Side-chain changes in a minibinder against a Campylobacter DUF6985 protein

A tryptophan on a surface helix marked the binding site on the target, a DUF6985 domain-containing protein from Campylobacter. An isoleucine and a phenylalanine lay beside it, with polar and charged residues around them. All structures and binding changes described here were computed for each variant rather than measured.

Target sequence: MLKTINDSVFGEISYKHSWFKEDEVVFFGKLQKVKIKIKAFKGEEILQSQRDNYKIFKWFIQQNLSEIYKNLQEYCEKFYETNEKIEQILELTSIYFARDGSWGMLFESKYDVENGLAILFNNDSMIVNSQDVLL

Starting 83-residue minibinder: NLLLSPPNVIPTPEERKAYLKIFDDIKERTKKYAGSAAARKLIKAISEFQEMYRKDPSFTNAPMQFPVRWFERQLKKVAEAAQ

Folding the sequences together gives this model.
């Protein structure tokens, strides 16, 4: 049985290992269905920093598309050793809101099926690595 | 202090006006570099954020510092590029 609440900012969300809901984001030039993941242990309140990041995340992505693509492409070229375009490598699956004020985008990766890839945003920095390293 | 208001409290009309004025100030300071494409992009981004903020009465007065800090850092980058 999934616990469901209605948060003032996130709306209706359910809990398993974190709070989650479905949402949509324009990325790679098309509308993507994504899972919103809001980190919390059972019984913990959602933090206001998580709510603030959610309010702005779609705007932030659109304002920084070029830099996001550049950071993802550079990682893929260096560590996957490929010149393929990142839209051929990566599938956006989730938006993750951490408790330390950071948040980011989670991808399935055809070159790392087990660990995927993430880009995390903290203040004005963008850090790309496999999810097992960053999460 | 507006930036230290308790979380989950919706700003008063006065507080909302003050936040929008902070963004107006950053936008005005950015206009000094309006010959730069980066500066024009930043001005547009600030205006888009202000509109998003105006449209959403559910914005709380939780730390609005993130957009302020992000805009200030972008302005610093624009100013440094202009030397």
């Amino acid at each position: 049985m999934l616990k469901t609440i209605n948060d003032s900012v996130f709306g209706e969300i359910s809990y398993k290992h974190s709070w989650f809901k479905e949402d949509e984001v324009v990325f790679f030039g098309k509308l993507q269905k994504v899972k919103i993941k809001i980190k919390a242990f059972k019984g913990e309140e959602i933090l206001q920093s998580q709510r603030d990041n959610y309010k702005i995340f779609k705007w932030f992505i659109q304002q920084n598309l070029s830099e996001i693509y550049k950071n993802l492409q550079e990682y893929c070229e260096k560590f996957y050793e490929t010149n393929e375009k990142i839209e051929q490598i990566l599938e956006l699956t989730s938006i993750y809101f951490a408790r330390d004020g950071s948040w980011g985008m989670l991808f399935e990766s055809k070159y790392d099926v087990e660990n995927g890839l993430a880009i995390l945003f903290n203040n004005d920095s963008m850090i790309v690595n496999s999810q097992d390293v960053l999460l | 202090n507006l930036l230290l208001s308790p979380p989950n409290v919706i700003p008063t009309p006065e507080e909302r006006k003050a936040y929008l004025k902070i963004f107006d100030d950053i936008k005005e300071r950015t206009k000094k570099y309006a010959g730069s494409a980066a500066a024009r992009k930043l001005i547009k981004a600030i205006s888009e954020f202000q509109e998003m903020y105006r449209k959403d009465p559910s914005f709380t007065n939780a730390p609005m510092q993130f957009p302020v800090r992000w805009f200030e850092r972008q302005l610093k980058k624009v100013a440094e590029a202009a030397q």

At the start, binder Phe49, Met52 and Phe71 lay against target Trp59, while binder Phe66 and Trp70 covered target Phe60. Each mutant was made from, and compared with, the best design so far, called the parent.

Ser58Met, in a binder loop, was predicted to impair binding severely. Ser58 had formed a backbone hydrogen bond with target Lys55, and the mutant could not be placed reliably on the target. The longer side chain may have disturbed the loop shape that presented this bond.

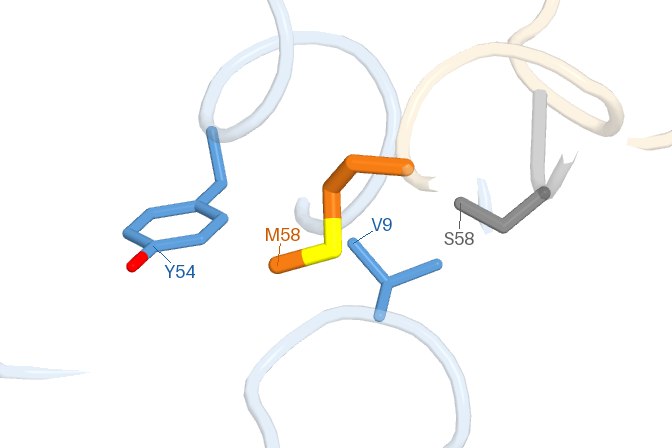
Ser58Met laid onto the parent's pose near target Val9 and Tyr54, with the old side chain gray, the new one orange and target residues blue. Each close-up shows one of several predicted models, with close polar atoms joined by dashes; only those that persist from model to model count as bonds in the text.

As a result of Trp70Tyr, in binder helix 3, much predicted affinity was lost. Trp70 had rested on target Phe60, Asn64 and Asp124, whereas the mutant had no dependable binding pose. Tyrosine's smaller ring probably could not span the same surface.

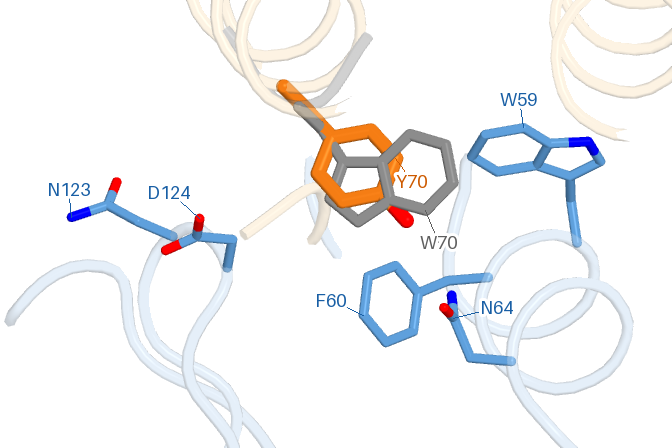
Trp70Tyr laid onto the parent's pose, with target Trp59, Phe60, Asn64, Asn123 and Asp124.

The binder bearing Pro63Leu, in helix 3, was predicted to stick to the target far better than the parent. Proline had only grazed target Asp52, but leucine packed against Asp52, Lys55 and Ile56, suggesting that it filled unused space. The pose shifted: binder Ala45 gained a backbone hydrogen bond to target Trp59, while binder Phe49, Trp70 and Arg73 lost their packing against target Ile56, Phe60 and Asp124, respectively. The change was kept.

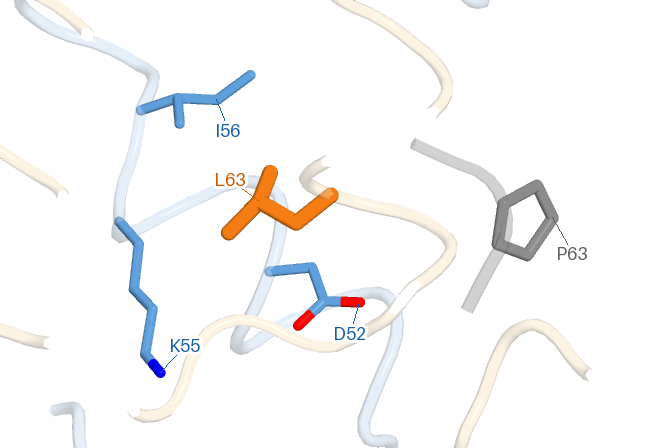
Pro63Leu with the old binder laid onto the new pose, beside target Asp52, Lys55 and Ile56.

Ala45Ser in helix 2 with Asp56Tyr in the loop, compared with the parent, was predicted to reduce affinity sharply. Binder Ala45 had contacted target Trp59 and Gln63, and binder Asp56 had formed a salt bridge with target Lys55. No trustworthy pose emerged. Removing the charge was a plausible cause, but the two changes were not separated, and neither was kept.

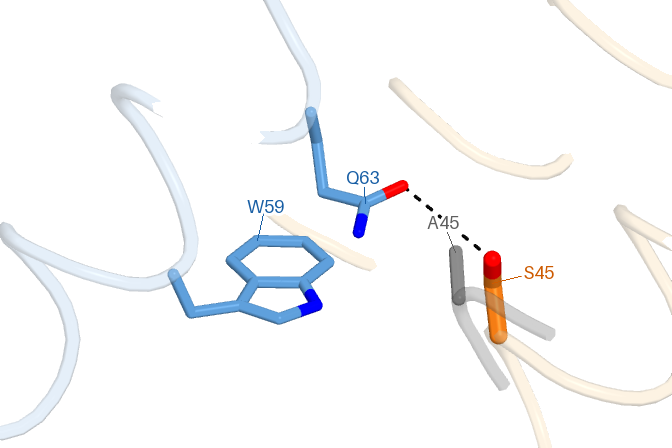
Ala45Ser with target Trp59 and Gln63.

In terms of predicted binding, Met52Phe in helix 2 was a large step backward. Methionine had nestled against target Ile56 and Trp59, and the mutant's placement was uncertain. A rigid ring may not have fitted where a flexible chain did, although both are hydrophobic.

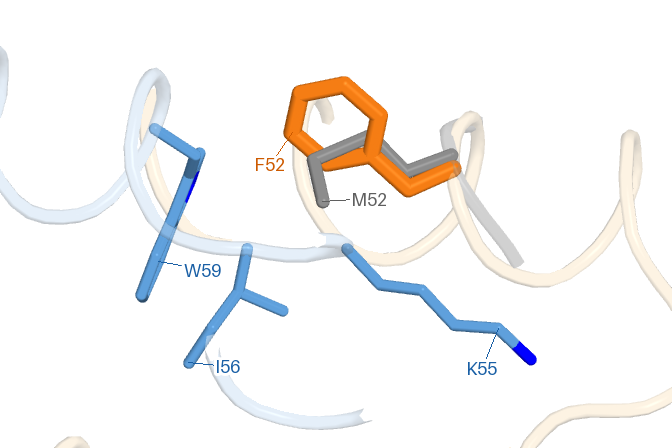
Met52Phe laid onto the parent's pose, with target Lys55, Ile56 and Trp59.

When Phe71Met was introduced in helix 3, the modelled complex was about as tight as before. Both side chains touched target Trp59, so a ring seemed unnecessary here. Binder Trp70 meanwhile exchanged its contact with target Asp124 for packing and a hydrogen bond with Asn64. The parent was retained.

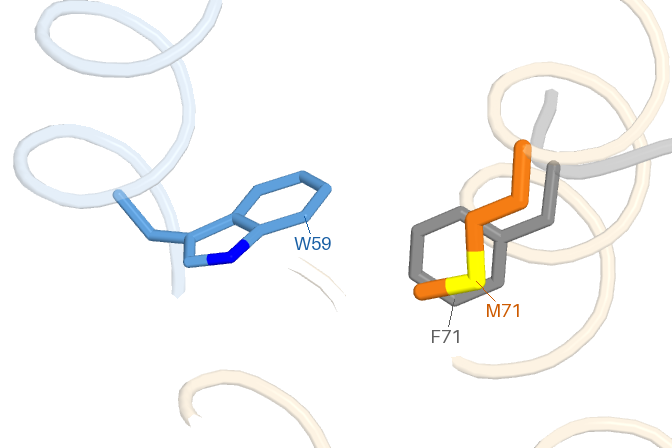
Phe71Met with target Trp59.

Arg73Phe, in helix 3, brought a severe predicted impairment. Arginine had formed a salt bridge with target Asp124, and the mutant could not be positioned with confidence. An uncharged ring was presumably a poor partner for this acidic loop residue.

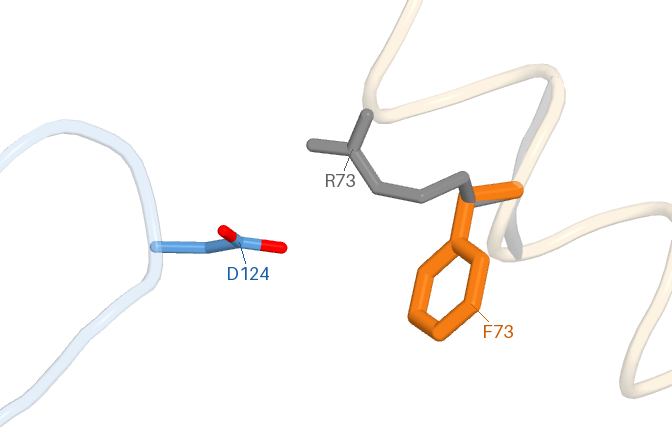
Arg73Phe laid onto the parent's pose, with target Asp124.

As a result of Ala62Gly and Leu63Ile, both in helix 3, computed affinity fell steeply. Binder residue 62 only brushed target Asp52 in either form, while Ile63 kept target Asp52 and Lys55 but lost Ile56. Binder Trp70 left target Trp59 for Phe60 and Asn64, and binder Ala45 lost its backbone hydrogen bond. Glycine's flexibility, isoleucine's branching near the backbone, or both could have been responsible.

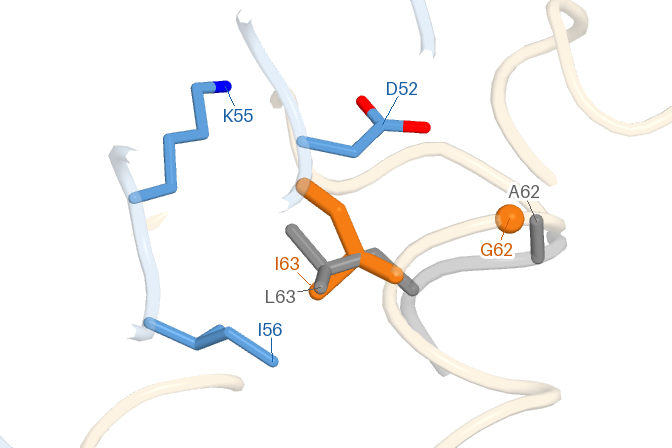
Leu63Ile and Ala62Gly with target Asp52, Lys55 and Ile56.

The binder bearing Pro67Phe, in helix 3, was expected to hold the target far better than the parent. Proline had made no lasting contact, whereas phenylalanine reached target Ile56, Trp59 and Phe60, probably burying the hydrophobic centre of the site. Binder Glu48 gained packing and a hydrogen bond with target Trp59, and binder Phe59 reached target Ile56. Binder Ala45 lost its contacts with target Trp59 and Gln63, and binder Ser58 its backbone bond to target Lys55. This mutant became the parent.

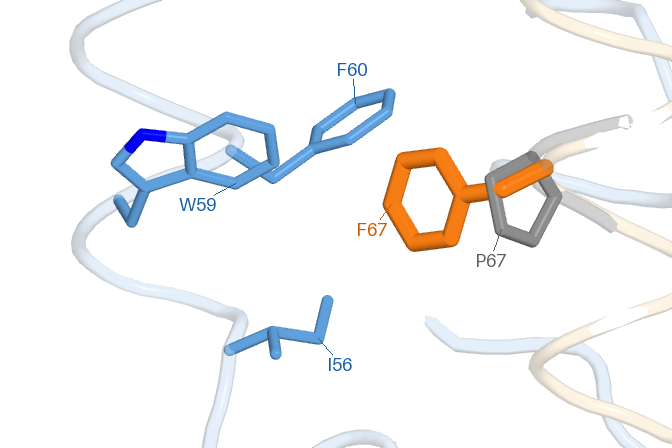
Pro67Phe with the old binder laid onto the new pose, beside target Ile56, Trp59 and Phe60.

Leu63Ile alone, compared with this parent, was predicted to reduce affinity. Both isomers lay against target Asp52 and Ile56, so the contacts did not explain the loss. Leucine's greater tendency to form helices was one possible reason.

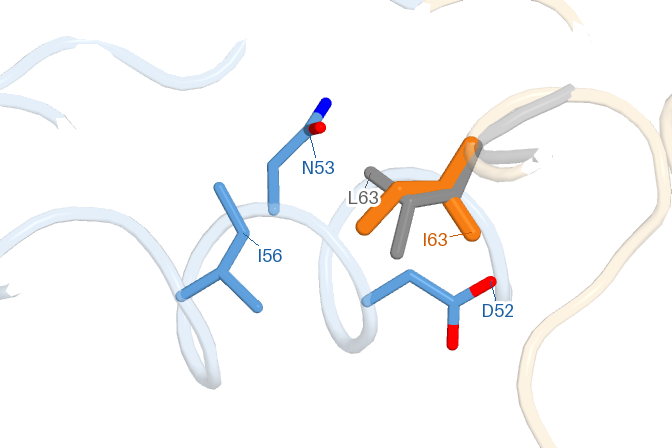
Leu63Ile with target Asp52, Asn53 and Ile56.

In terms of computed binding, Arg40Lys in helix 2 with Arg73Lys in helix 3 was an improvement over the parent. Binder residue 40 had no persistent target contact before or after. Lys73 kept arginine's packing against target Asp124 and the hydrogen bond to its backbone, but lost a salt bridge with target Glu67. Binder Trp70 gained contact with target Asn64. The benefit could not be assigned to either change, and both were carried forward.

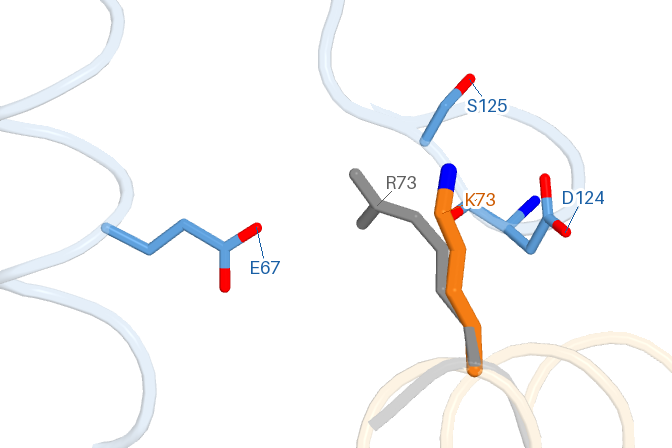
Arg73Lys with target Glu67, Asp124 and Ser125.

When Phe59Tyr was introduced in the binder loop, the predicted complex was weaker. Phenylalanine had touched target Lys55 and Ile56, but tyrosine kept only Lys55. The hydroxyl may have drawn the ring away from the nonpolar surface.

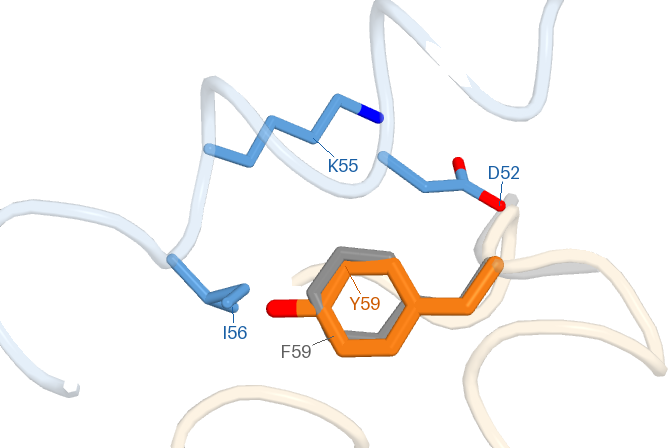
Phe59Tyr with target Asp52, Lys55 and Ile56.

Phe67Ile was a probable wash for predicted binding. Isoleucine retained target Trp59 but not Ile56 or Phe60. Its neighbours rearranged, perhaps in compensation: binder Phe59 reached target Asp52, binder Phe66 traded target Asn122 for Asp124, and binder Trp70 traded target Asp124 and Ser125 for Trp59. The parent kept Phe67.

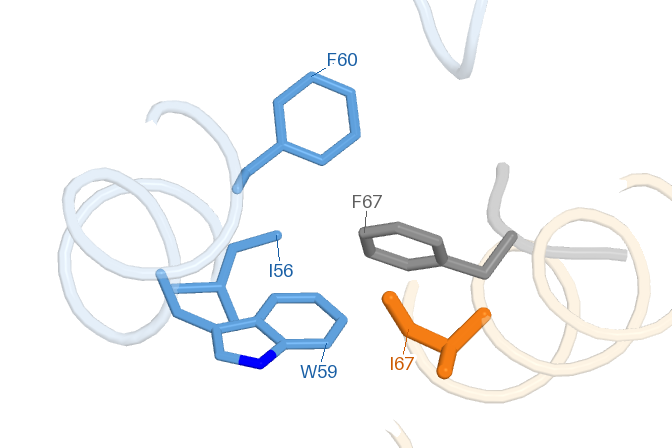
Phe67Ile with target Ile56, Trp59 and Phe60.

As a result of Lys41Met in helix 2 and Arg69Asn in helix 3, a great deal of modelled affinity was lost. Lys41 had donated a hydrogen bond to the backbone of target Gln63, and methionine made no stable contact. Arg69 had only skimmed target Asn123 and Asp124, and asparagine skimmed Asp124 alone. The lost hydrogen bond may have mattered, although neither change was tested separately.

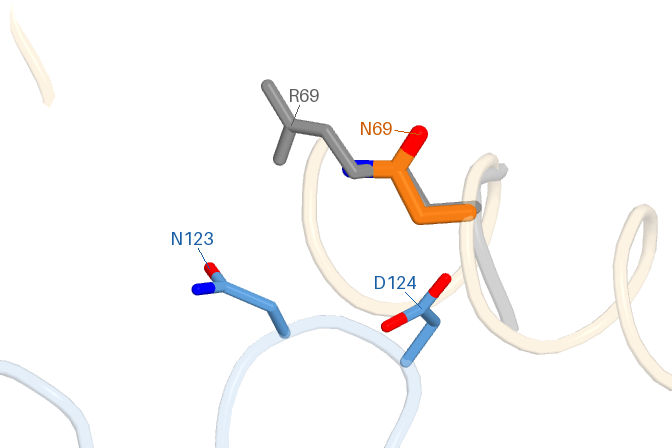
Arg69Asn with target Asn123 and Asp124.

The binder bearing Glu48Leu, in helix 2, was predicted to stick far worse than the parent. Leucine still lay against target Trp59 but could not make glutamate's hydrogen bonds to Trp59 and Gln63, and binder Trp70 lost contact with target Asn64. Nonpolar packing apparently did not replace these bonds.

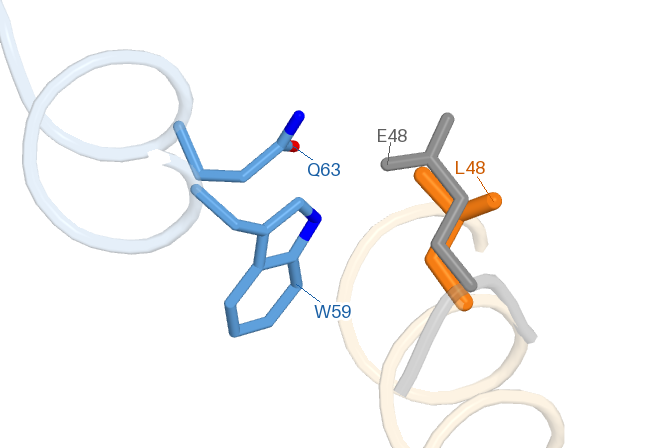
Glu48Leu with target Trp59 and Gln63.

Phe59His, compared with the parent, was predicted to reduce affinity. Histidine kept target Lys55 and gained packing and a hydrogen bond with Asp52, but like tyrosine it lost Ile56. That shared loss suggested that the hydrophobic contact was worth more than a new polar one.

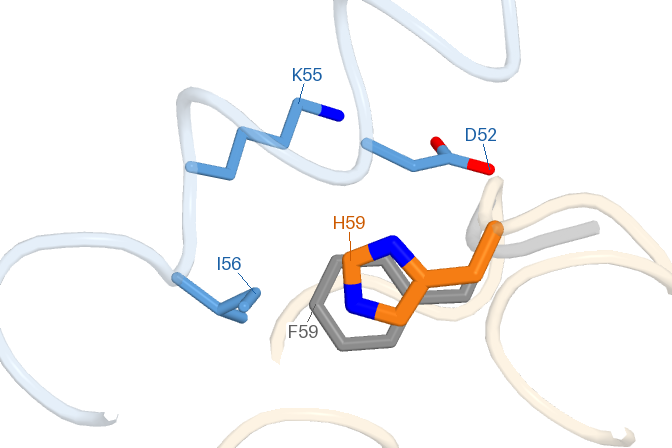
Phe59His with target Asp52, Lys55 and Ile56.

The best design overall carried Arg40Lys, Pro63Leu, Pro67Phe and Arg73Lys. It was predicted to bind far better than the start, through a confidently modelled interface.

Final sequence: NLLLSPPNVIPTPEERKAYLKIFDDIKERTKKYAGSAAAKKLIKAISEFQEMYRKDPSFTNALMQFFVRWFEKQLKKVAEAAQ

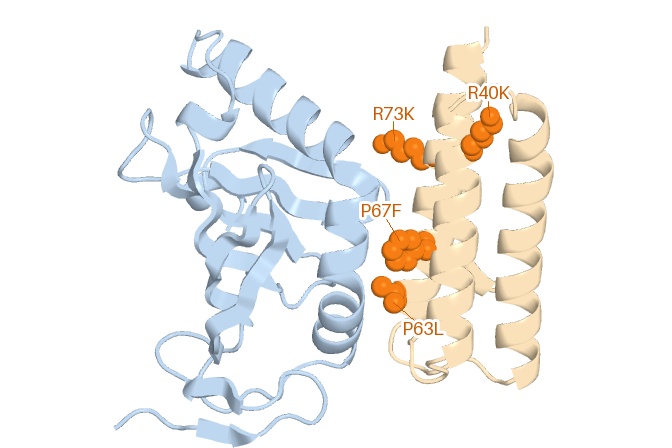
The final complex, with the target pale blue, the binder pale orange and side chains that differ from the start as orange spheres.

The predictions favored a binder that covered target Ile56, Trp59 and Phe60 with well-fitted hydrophobic side chains. On the binder, this meant leucine rather than proline or isoleucine at 63, phenylalanine or isoleucine rather than proline at 67, methionine rather than phenylalanine at 52, and tryptophan rather than tyrosine at 70. Position 59 favored phenylalanine over more polar rings, while 71 accepted phenylalanine or methionine.

Around that core, the predictions favored polar partners: binder Glu48 for target Trp59 and Gln63, a positive side chain at binder position 73 for target Asp124, and the small binder Ser58 beside target Lys55. Binder Lys41 and Asp56 also appeared worth keeping, though that evidence came only from paired changes. Hydrophobic or aromatic replacements at these polar positions were the changes to avoid, since every mutant carrying one showed a large predicted loss.